# Single replacements in an antibody Fv modelled against a Rhizobium LuxR-related regulator

## The starting design

The starting design was an antibody Fv of 222 residues, positioned with both variable domains against a LuxR C-terminal-related transcriptional regulator from Rhizobium. All structures and binding effects described here were inferred by computation, and none was observed experimentally.

Target sequence: MSAEVWTKKDFDELLRMWIDGKTTVQIAEELGRTPRAVSTKGSRLGLFSLTQQELAEPGVAVRTCLNPVNPHPFVSAGKWNRTCITCKQTQIFQAA

Starting design: VH: QVQLQQSGPGLVKPSGTLSLTCAVSGASSLEYYGWSWVRQSPGRGLEWIGGIFEDGDSDYSPSLKSRVTMSVDQPKNQFSLHLTSVTAADTAVYYCARYDLGFDYWGQGTLVTVSS VL: DIQLTQSPSSLSVSVGDRVTITCRASQAVGNALAWYQQKPGKAPKLLLYAADNLESGVPSRFSGSGSGTDFTLTISSLQPEDFATYYCQHSRNGIFFGGGTKVEIK

Co-folded model of the target and the binder:
Amino acid sequence: MSAEVWTKKDFDELLRMWIDGKTTVQIAEELGRTPRAVSTKGSRLGLFSLTQQELAEPGVAVRTCLNPVNPHPFVSAGKWNRTCITCKQTQIFQAA
Amino acid sequence: QVQLQQSGPGLVKPSGTLSLTCAVSGASSLEYYGWSWVRQSPGRGLEWIGGIFEDGDSDYSPSLKSRVTMSVDQPKNQFSLHLTSVTAADTAVYYCARYDLGFDYWGQGTLVTVSS
Amino acid sequence: DIQLTQSPSSLSVSVGDRVTITCRASQAVGNALAWYQQKPGKAPKLLLYAADNLESGVPSRFSGSGSGTDFTLTISSLQPEDFATYYCQHSRNGIFFGGGTKVEIK
Repeated sequence: MSAEVWTKKDFDELLRMWIDGKTTVQIAEELGRTPRAVSTKGSRLGLFSLTQQELAEPGVAVRTCLNPVNPHPFVSAGKWNRTCITCKQTQIFQAA
Repeated sequence: QVQLQQSGPGLVKPSGTLSLTCAVSGASSLEYYGWSWVRQSPGRGLEWIGGIFEDGDSDYSPSLKSRVTMSVDQPKNQFSLHLTSVTAADTAVYYCARYDLGFDYWGQGTLVTVSS
Repeated sequence: DIQLTQSPSSLSVSVGDRVTITCRASQAVGNALAWYQQKPGKAPKLLLYAADNLESGVPSRFSGSGSGTDFTLTISSLQPEDFATYYCQHSRNGIFFGGGTKVEIK
């Protein structure tokens, strides 16, 4: 399995398997990745800052943060959460 | 600095249509944010009416969904609210607001009175 | 719909008091919760977003805590300008506001 760039499908599967209670080791096996890669991507998504019950609620999904300088995937709590916390705090896309 | 300026009539007859427009200045476009209307009356507190994104994708409060539409005019940096079949219960102060993990910029508010 | 219940509905406090306001969601909202201050005749002002992140320009005496269903806004030492009504708001599965908490200075 290639250790190449993670796709939207890979992030969606990571979220789904995590909600289902799979460990990072089990997810790594399914995705053809290392457990460290899964843990790093999960952390960068903000996956571990929410409980699995919270992640399973309607409207939760991996979305692209709308930072025009650096669009990136994150776990969004709902349709109206289109920017991750870090990007709001830096206000990068508010620059003229 | 981003500023939201509201316009529209403050008096609407029962069964008529409430129409408000919010003009956004201090930003080059409406991209990247959600744009909402929120109203407030003594009996109801703050109530989100709905919102719209720059591409026209919209979402409305379930309690108002059958009577509300919103539109966006990207060239003018404006978005609008239309609420039909109004009654006295729709009398409130109406705010437009920008959404980014919270409503960080608000218009000044428009008192809309529904009266014969 | 996920309802937000604020408590207390009102309180009378003195300058210098530590003030705690709670917001409880009927279902988990994760950290998708914001707090607002509103003074008479003015639009609400965002204080905190994502439960515990302070909005730019908001004094550090304001802080937030909680996740899931139970959230708290704390004012560490109340100032005269802090009398206002405070609202919580979640953005999980739609956008909804709490009923508000009126903070009055004795």

Binder residues carry the prefix H: (heavy chain) or L: (light chain), and residues without a prefix belong to the target. Numbering is sequential along each chain and follows no antibody scheme.

The Fv sat mainly on target loops and an adjoining helix. Trp80 lay among H:Trp48, H:Phe53, H:Asp59, H:Tyr99 and L:Ile95, while neighbouring Lys79 formed a salt bridge with H:Asp57. On the helix, Lys88 paired with H:Asp100, H:Asp104 and L:Glu55. The light chain also reached Glu54 and Ala77. Each mutant was made from, and compared with, the best design so far, termed the incumbent.

## H:F53W

H:Phe53, in CDR-H2, rested against Lys79, Trp80 and Arg82 and was replaced with tryptophan. The variant was predicted to be about as good a binder of the target as the incumbent, which was retained.

The indole kept the contacts with Trp80 and Arg82 but not Lys79. Elsewhere, H:Asp57 gained a salt bridge to Arg82, and L:Arg92 lost its hydrogen bond to the Glu54 backbone. A larger aromatic ring apparently served much the same purpose.

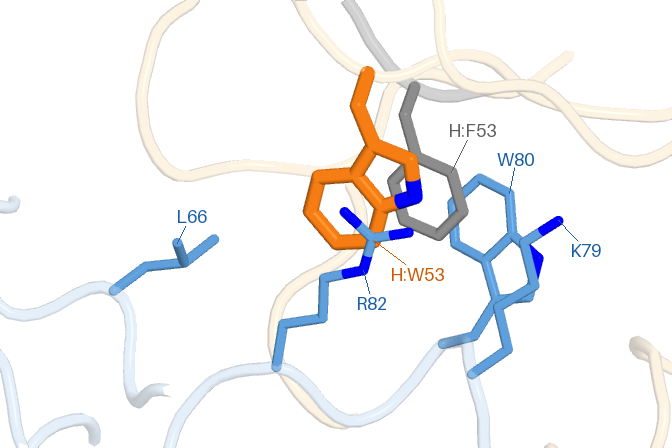
H:F53W is shown with the old side chain in gray, the new one in orange, and target Leu66, Lys79, Trp80 and Arg82 in blue. Throughout, dashed lines are the polar contacts of just the one model drawn; the discussion ignores those that don't recur across predictions.

## H:F53T

The same phenylalanine, with its contacts to Lys79, Trp80 and Arg82, was next changed to threonine. For binding to the target, the replacement was computed to be harmful, and it was dropped.

No reliable bound arrangement emerged, so new contacts could not be assigned. Since tryptophan was tolerated, the position probably needed a broad surface that a small, polar side chain could not supply.

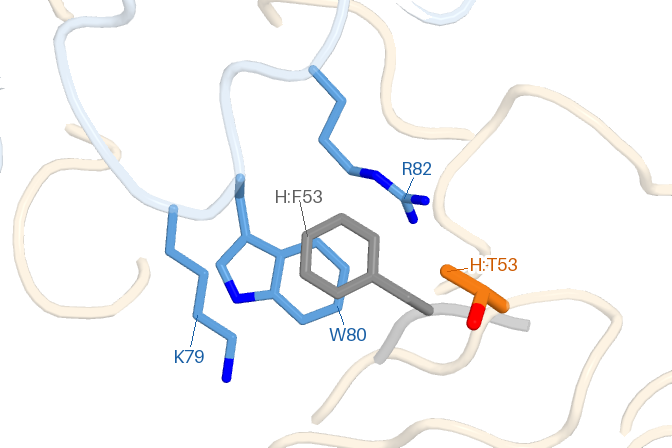
H:F53T is shown beside target Lys79, Trp80 and Arg82.

## H:L101Y

H:Leu101 of CDR-H3, which touched Asn81, Ile85 and Lys88, became tyrosine. In predicted binding, this mutant was probably indistinguishable from the incumbent, which stayed in place.

The tyrosine hydrogen-bonded to the backbone of Thr83 and Ile85 and lay against both, as well as Cys84 and Lys88. H:Tyr33 and L:Tyr49 also gained contacts, but H:Asp104 lost its salt bridge to Lys88 and L:Ala50 left Ile85. In this background, gains and losses may have cancelled.

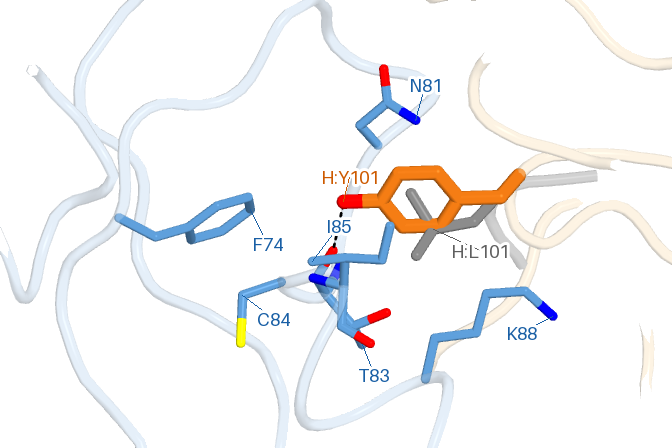
H:L101Y is shown among target Phe74, Asn81, Thr83, Cys84, Ile85 and Lys88.

## L:S91Q

L:Ser91 in CDR-L3, hydrogen-bonded to Asn81, was exchanged for glutamine. Relative to the incumbent, the mutant was modelled as a roughly equivalent binder and was not adopted.

Glutamine only grazed Ala77, Trp80 and Asn81, while H:Tyr33 gained a backbone hydrogen bond to Arg82. The serine's bond therefore seemed dispensable or readily offset.

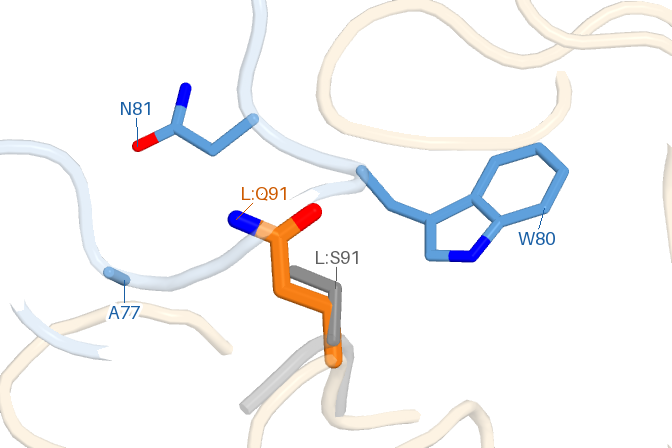
L:S91Q is shown near target Ala77, Trp80 and Asn81.

## L:Y49E

The framework residue L:Tyr49, which leaned on Lys88, was replaced with glutamate. With this change made, the incumbent was expected to remain by far the better binder.

The mutant could not be placed on the target with confidence. Although glutamate can pair with lysine, Lys88 already had acidic partners. Crowding them with further negative charge while removing an aromatic surface may explain the result.

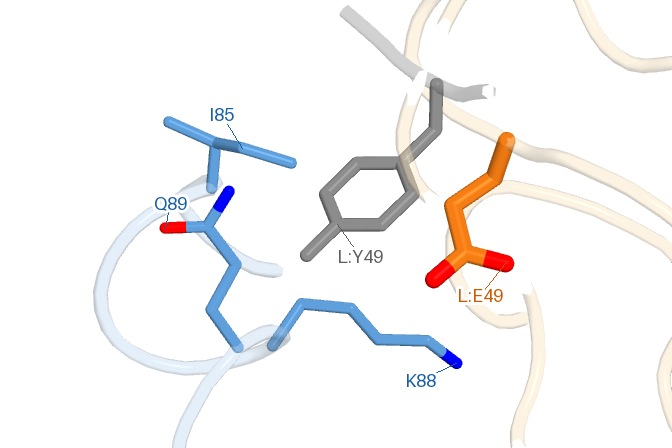
L:Y49E is shown with target Ile85, Lys88 and Gln89.

## L:G30M

L:Gly30 in CDR-L1, in only marginal contact with Leu50 and Glu54, became methionine. The variant was predicted to be a better binder of the target and became the incumbent.

Methionine settled against Leu50, Val60 and Ala77, probably covering a hydrophobic patch that glycine could not fill. H:Tyr33 gained a backbone hydrogen bond to Arg82, L:Arg92 traded the backbone of Glu54 for that of Pro58, and H:Asp100 lost its salt bridge to Lys88.

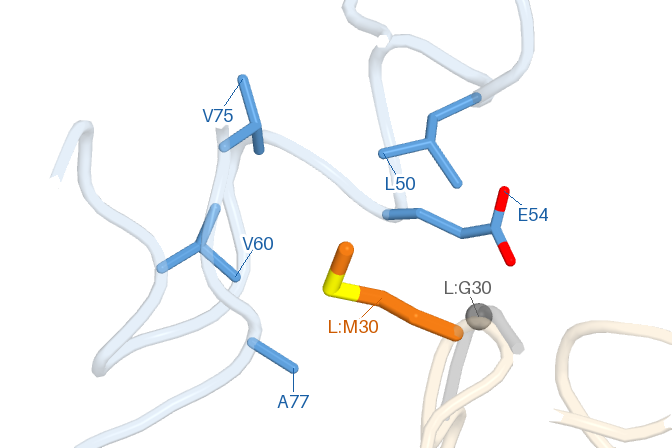
L:G30M is shown among target Leu50, Glu54, Val60, Val75 and Ala77.

## H:D57R

H:Asp57, the CDR-H2 salt-bridge partner of Lys79, was changed to arginine. For binding, the replacement was computed to be very harmful, and aspartate was kept.

The salt bridge disappeared, the new positive charge lay close to Arg82, and H:Phe53 lost contact with Lys79. Repulsion from this basic loop was the likely cause.

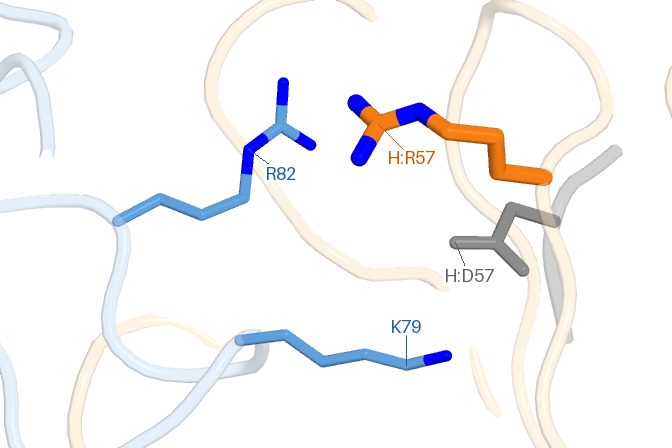
H:D57R is shown beside target Lys79 and Arg82.

## H:S28A

H:Ser28 in CDR-H1, which only brushed Ala96, was replaced with alanine. Predicted binding was probably no different from that of the incumbent, so serine remained.

Alanine made no persistent target contact, consistent with a peripheral position. The salt bridge between H:Asp100 and Lys88 returned without evident benefit.

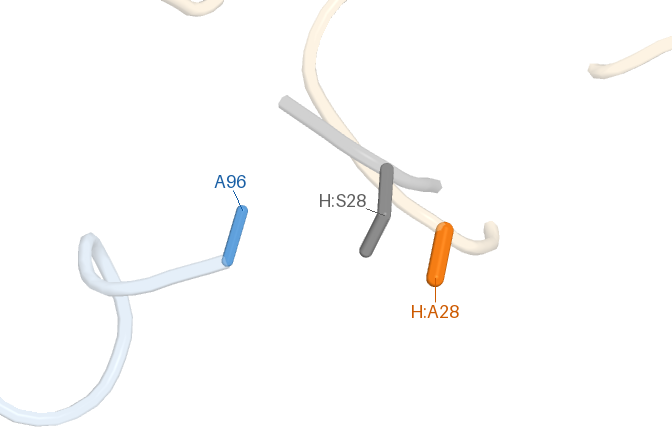
H:S28A is shown with target Ala96.

## L:R92M

In the incumbent, L:Arg92 of CDR-L3 lay against Glu57 and Ala77, formed a salt bridge with Glu57, and hydrogen-bonded to the backbone of Glu57, Pro58 and Ala77. It was changed to methionine. Relative to the incumbent, this made the Fv a better binder in the model, and the replacement was carried forward with L:G30M.

Methionine gave up the polar bonds but retained the packing on Glu57 and Ala77. H:Asp100 regained its salt bridge to Lys88, and L:Ala28 reached Gln53. The arginine's bonds may not have repaid the cost of stripping water from its charge.

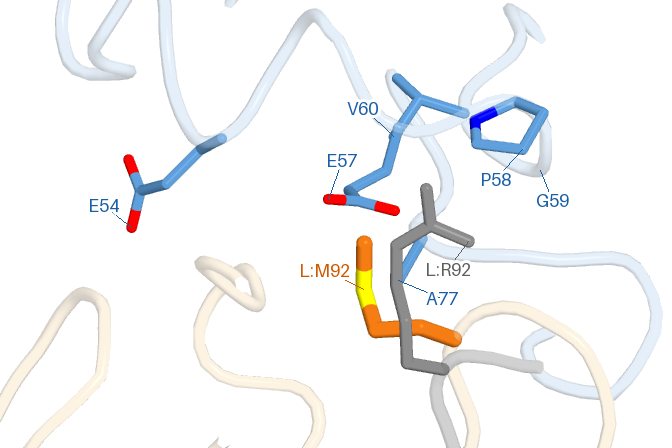
L:R92M is shown among target Glu54, Glu57, Pro58, Gly59, Val60 and Ala77.

## L:I95F

L:Ile95, a CDR-L3 contact of Trp80, became phenylalanine. With this replacement, the incumbent was expected to be approximately matched as a binder, and it was left unchanged.

The ring also met Trp80. H:Asp59 gained a salt bridge to Lys79, but both it and H:Trp48 stopped packing against Trp80, and H:Ser58 lost its backbone hydrogen bond to Lys79. The extra bulk seemed merely to redistribute contacts.

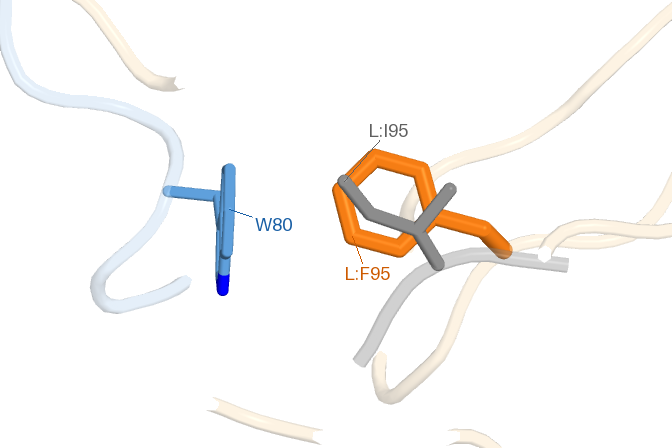
L:I95F is shown next to target Trp80.

## L:S91R

L:Ser91, now bonded to Asn81 through both backbone and side chain, was replaced with arginine. The variant was predicted to be a far worse binder than the incumbent and was discarded.

Arginine hydrogen-bonded to Asn81 and packed against it. L:Tyr49 gained a bond to Gln89, while H:Tyr33 lost its backbone bond to Arg82. These contacts did not explain so large a decline. Because glutamine had been tolerated, a long, charged side chain in a confined space was one possible cause.

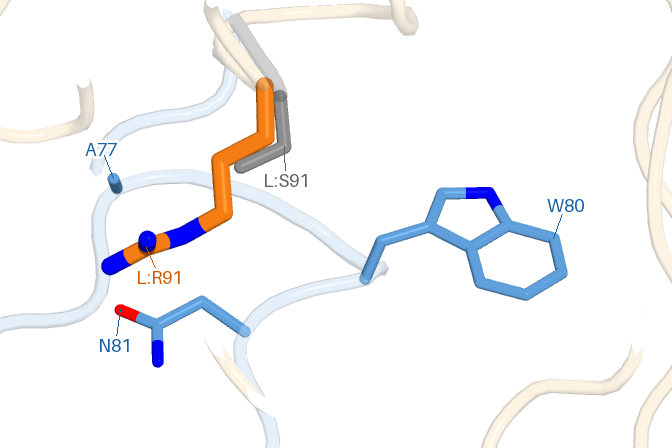
L:S91R is shown near target Ala77, Trp80 and Asn81.

## H:L101Y in the L:G30M and L:R92M background

H:Leu101, still touching Asn81, Ile85 and Lys88, was again changed to tyrosine. For binding, the replacement was now computed to be beneficial, and the mutant became the incumbent.

Tyrosine repeated its earlier packing and its bonds to the Thr83 and Ile85 backbone, and added a hydrogen bond to Asn81. L:Tyr49 took over from L:Ala50 against Ile85, H:Tyr32 left Pro68, and H:Asp100 lost its backbone bond to Lys88. The bond to Asn81, with no salt bridge sacrificed this time, may explain why a previously neutral replacement helped.

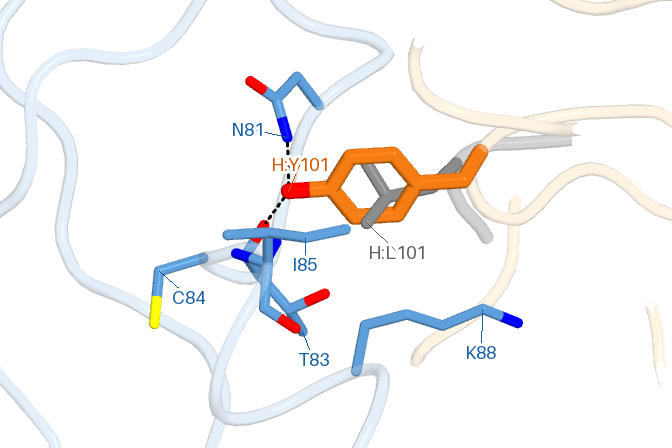
H:L101Y is shown among target Asn81, Thr83, Cys84, Ile85 and Lys88.

## H:G34R

H:Gly34 in CDR-H1, which lightly contacted Trp80 and Arg82, became arginine. The prediction was that binding was probably much looser than in the incumbent, so glycine stayed.

The modelling yielded no dependable placement. There was plausibly too little room beside Trp80, and the charge of nearby Arg82 may have added repulsion.

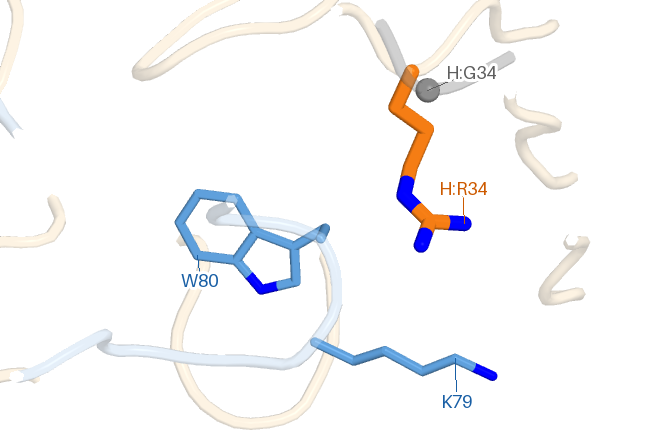
H:G34R is shown beside target Lys79 and Trp80.

## H:G51A

H:Gly51 in CDR-H2, just within reach of Trp80, was replaced with alanine. Relative to the incumbent, the mutant was modelled as a much poorer binder and was rejected.

Alanine found no stable target contact. Hydrogen bonds from H:Asp59 to Trp80 and from H:Tyr33 to Arg82 were lost, as was the contact of L:Ile2 with Glu57, although L:Asn93 reached Pro58. Even a methyl group may have disturbed the seating of Trp80.

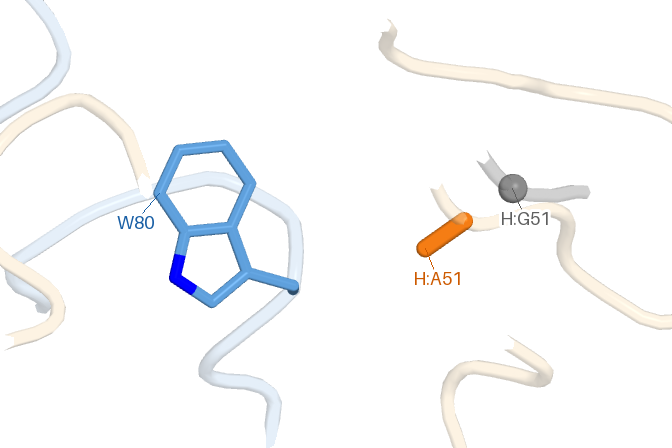
H:G51A is shown with target Trp80.

## L:A32Y

L:Ala32 in CDR-L1, which skimmed Ala77, was changed to tyrosine. With this change made, the incumbent was expected to remain the better binder, and alanine was retained.

Tyrosine packed against Ala77 and Asn81 and hydrogen-bonded to the latter, but L:Met30 lost contact with Val60. The ring may have won its contacts by nudging methionine off part of the hydrophobic patch.

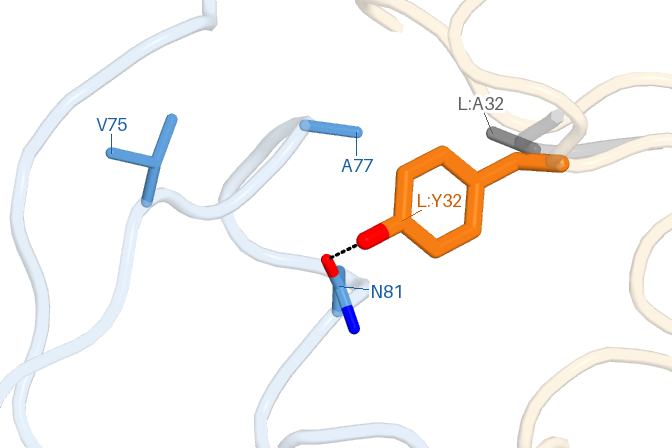
L:A32Y is shown near target Val75, Ala77 and Asn81.

## The final design

The best design combined L:G30M, L:R92M and H:L101Y. It was predicted to bind far better than the starting Fv, and its interface was modelled with confidence.

Final sequence: VH: QVQLQQSGPGLVKPSGTLSLTCAVSGASSLEYYGWSWVRQSPGRGLEWIGGIFEDGDSDYSPSLKSRVTMSVDQPKNQFSLHLTSVTAADTAVYYCARYDYGFDYWGQGTLVTVSS VL: DIQLTQSPSSLSVSVGDRVTITCRASQAVMNALAWYQQKPGKAPKLLLYAADNLESGVPSRFSGSGSGTDFTLTISSLQPEDFATYYCQHSMNGIFFGGGTKVEIK

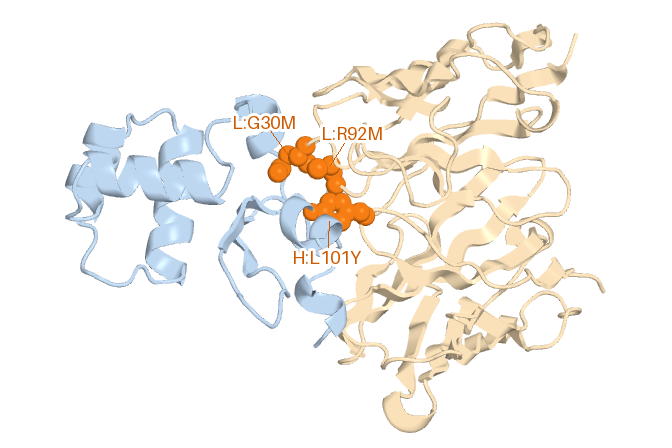
The whole final complex is shown with the target in pale blue, the binder in pale orange, and the side chains introduced by L:G30M, L:R92M and H:L101Y as orange spheres.

## What the target wanted from a binder

The predictions favored a largely aromatic enclosure for Trp80, built from H:Trp48, H:Tyr99, an aromatic ring at H:53 and a hydrophobic residue at L:95, with a hydrogen bond from H:Asp59. Acidic side chains met the target's basic ones: H:Asp57 at Lys79, H:Glu54 at Arg82 and H:Asp100 at Lys88. Methionine was preferred at L:30, against Leu50, Val60 and Ala77, and at L:92, against Glu57 and Ala77. With those in place, tyrosine was favored at H:101, where it bonded to the target backbone and joined L:Tyr49 against Ile85 and Lys88.

The predictions disfavored enlarging the glycines at H:34 and H:51, placing arginine at H:57 or L:91, adding a bulky ring at L:32, and trading the aromatics at H:53 or L:49 for smaller polar or acidic residues. Additional contacts alone did not ensure better predicted binding, which appeared to depend on how well each side chain fitted among its neighbours.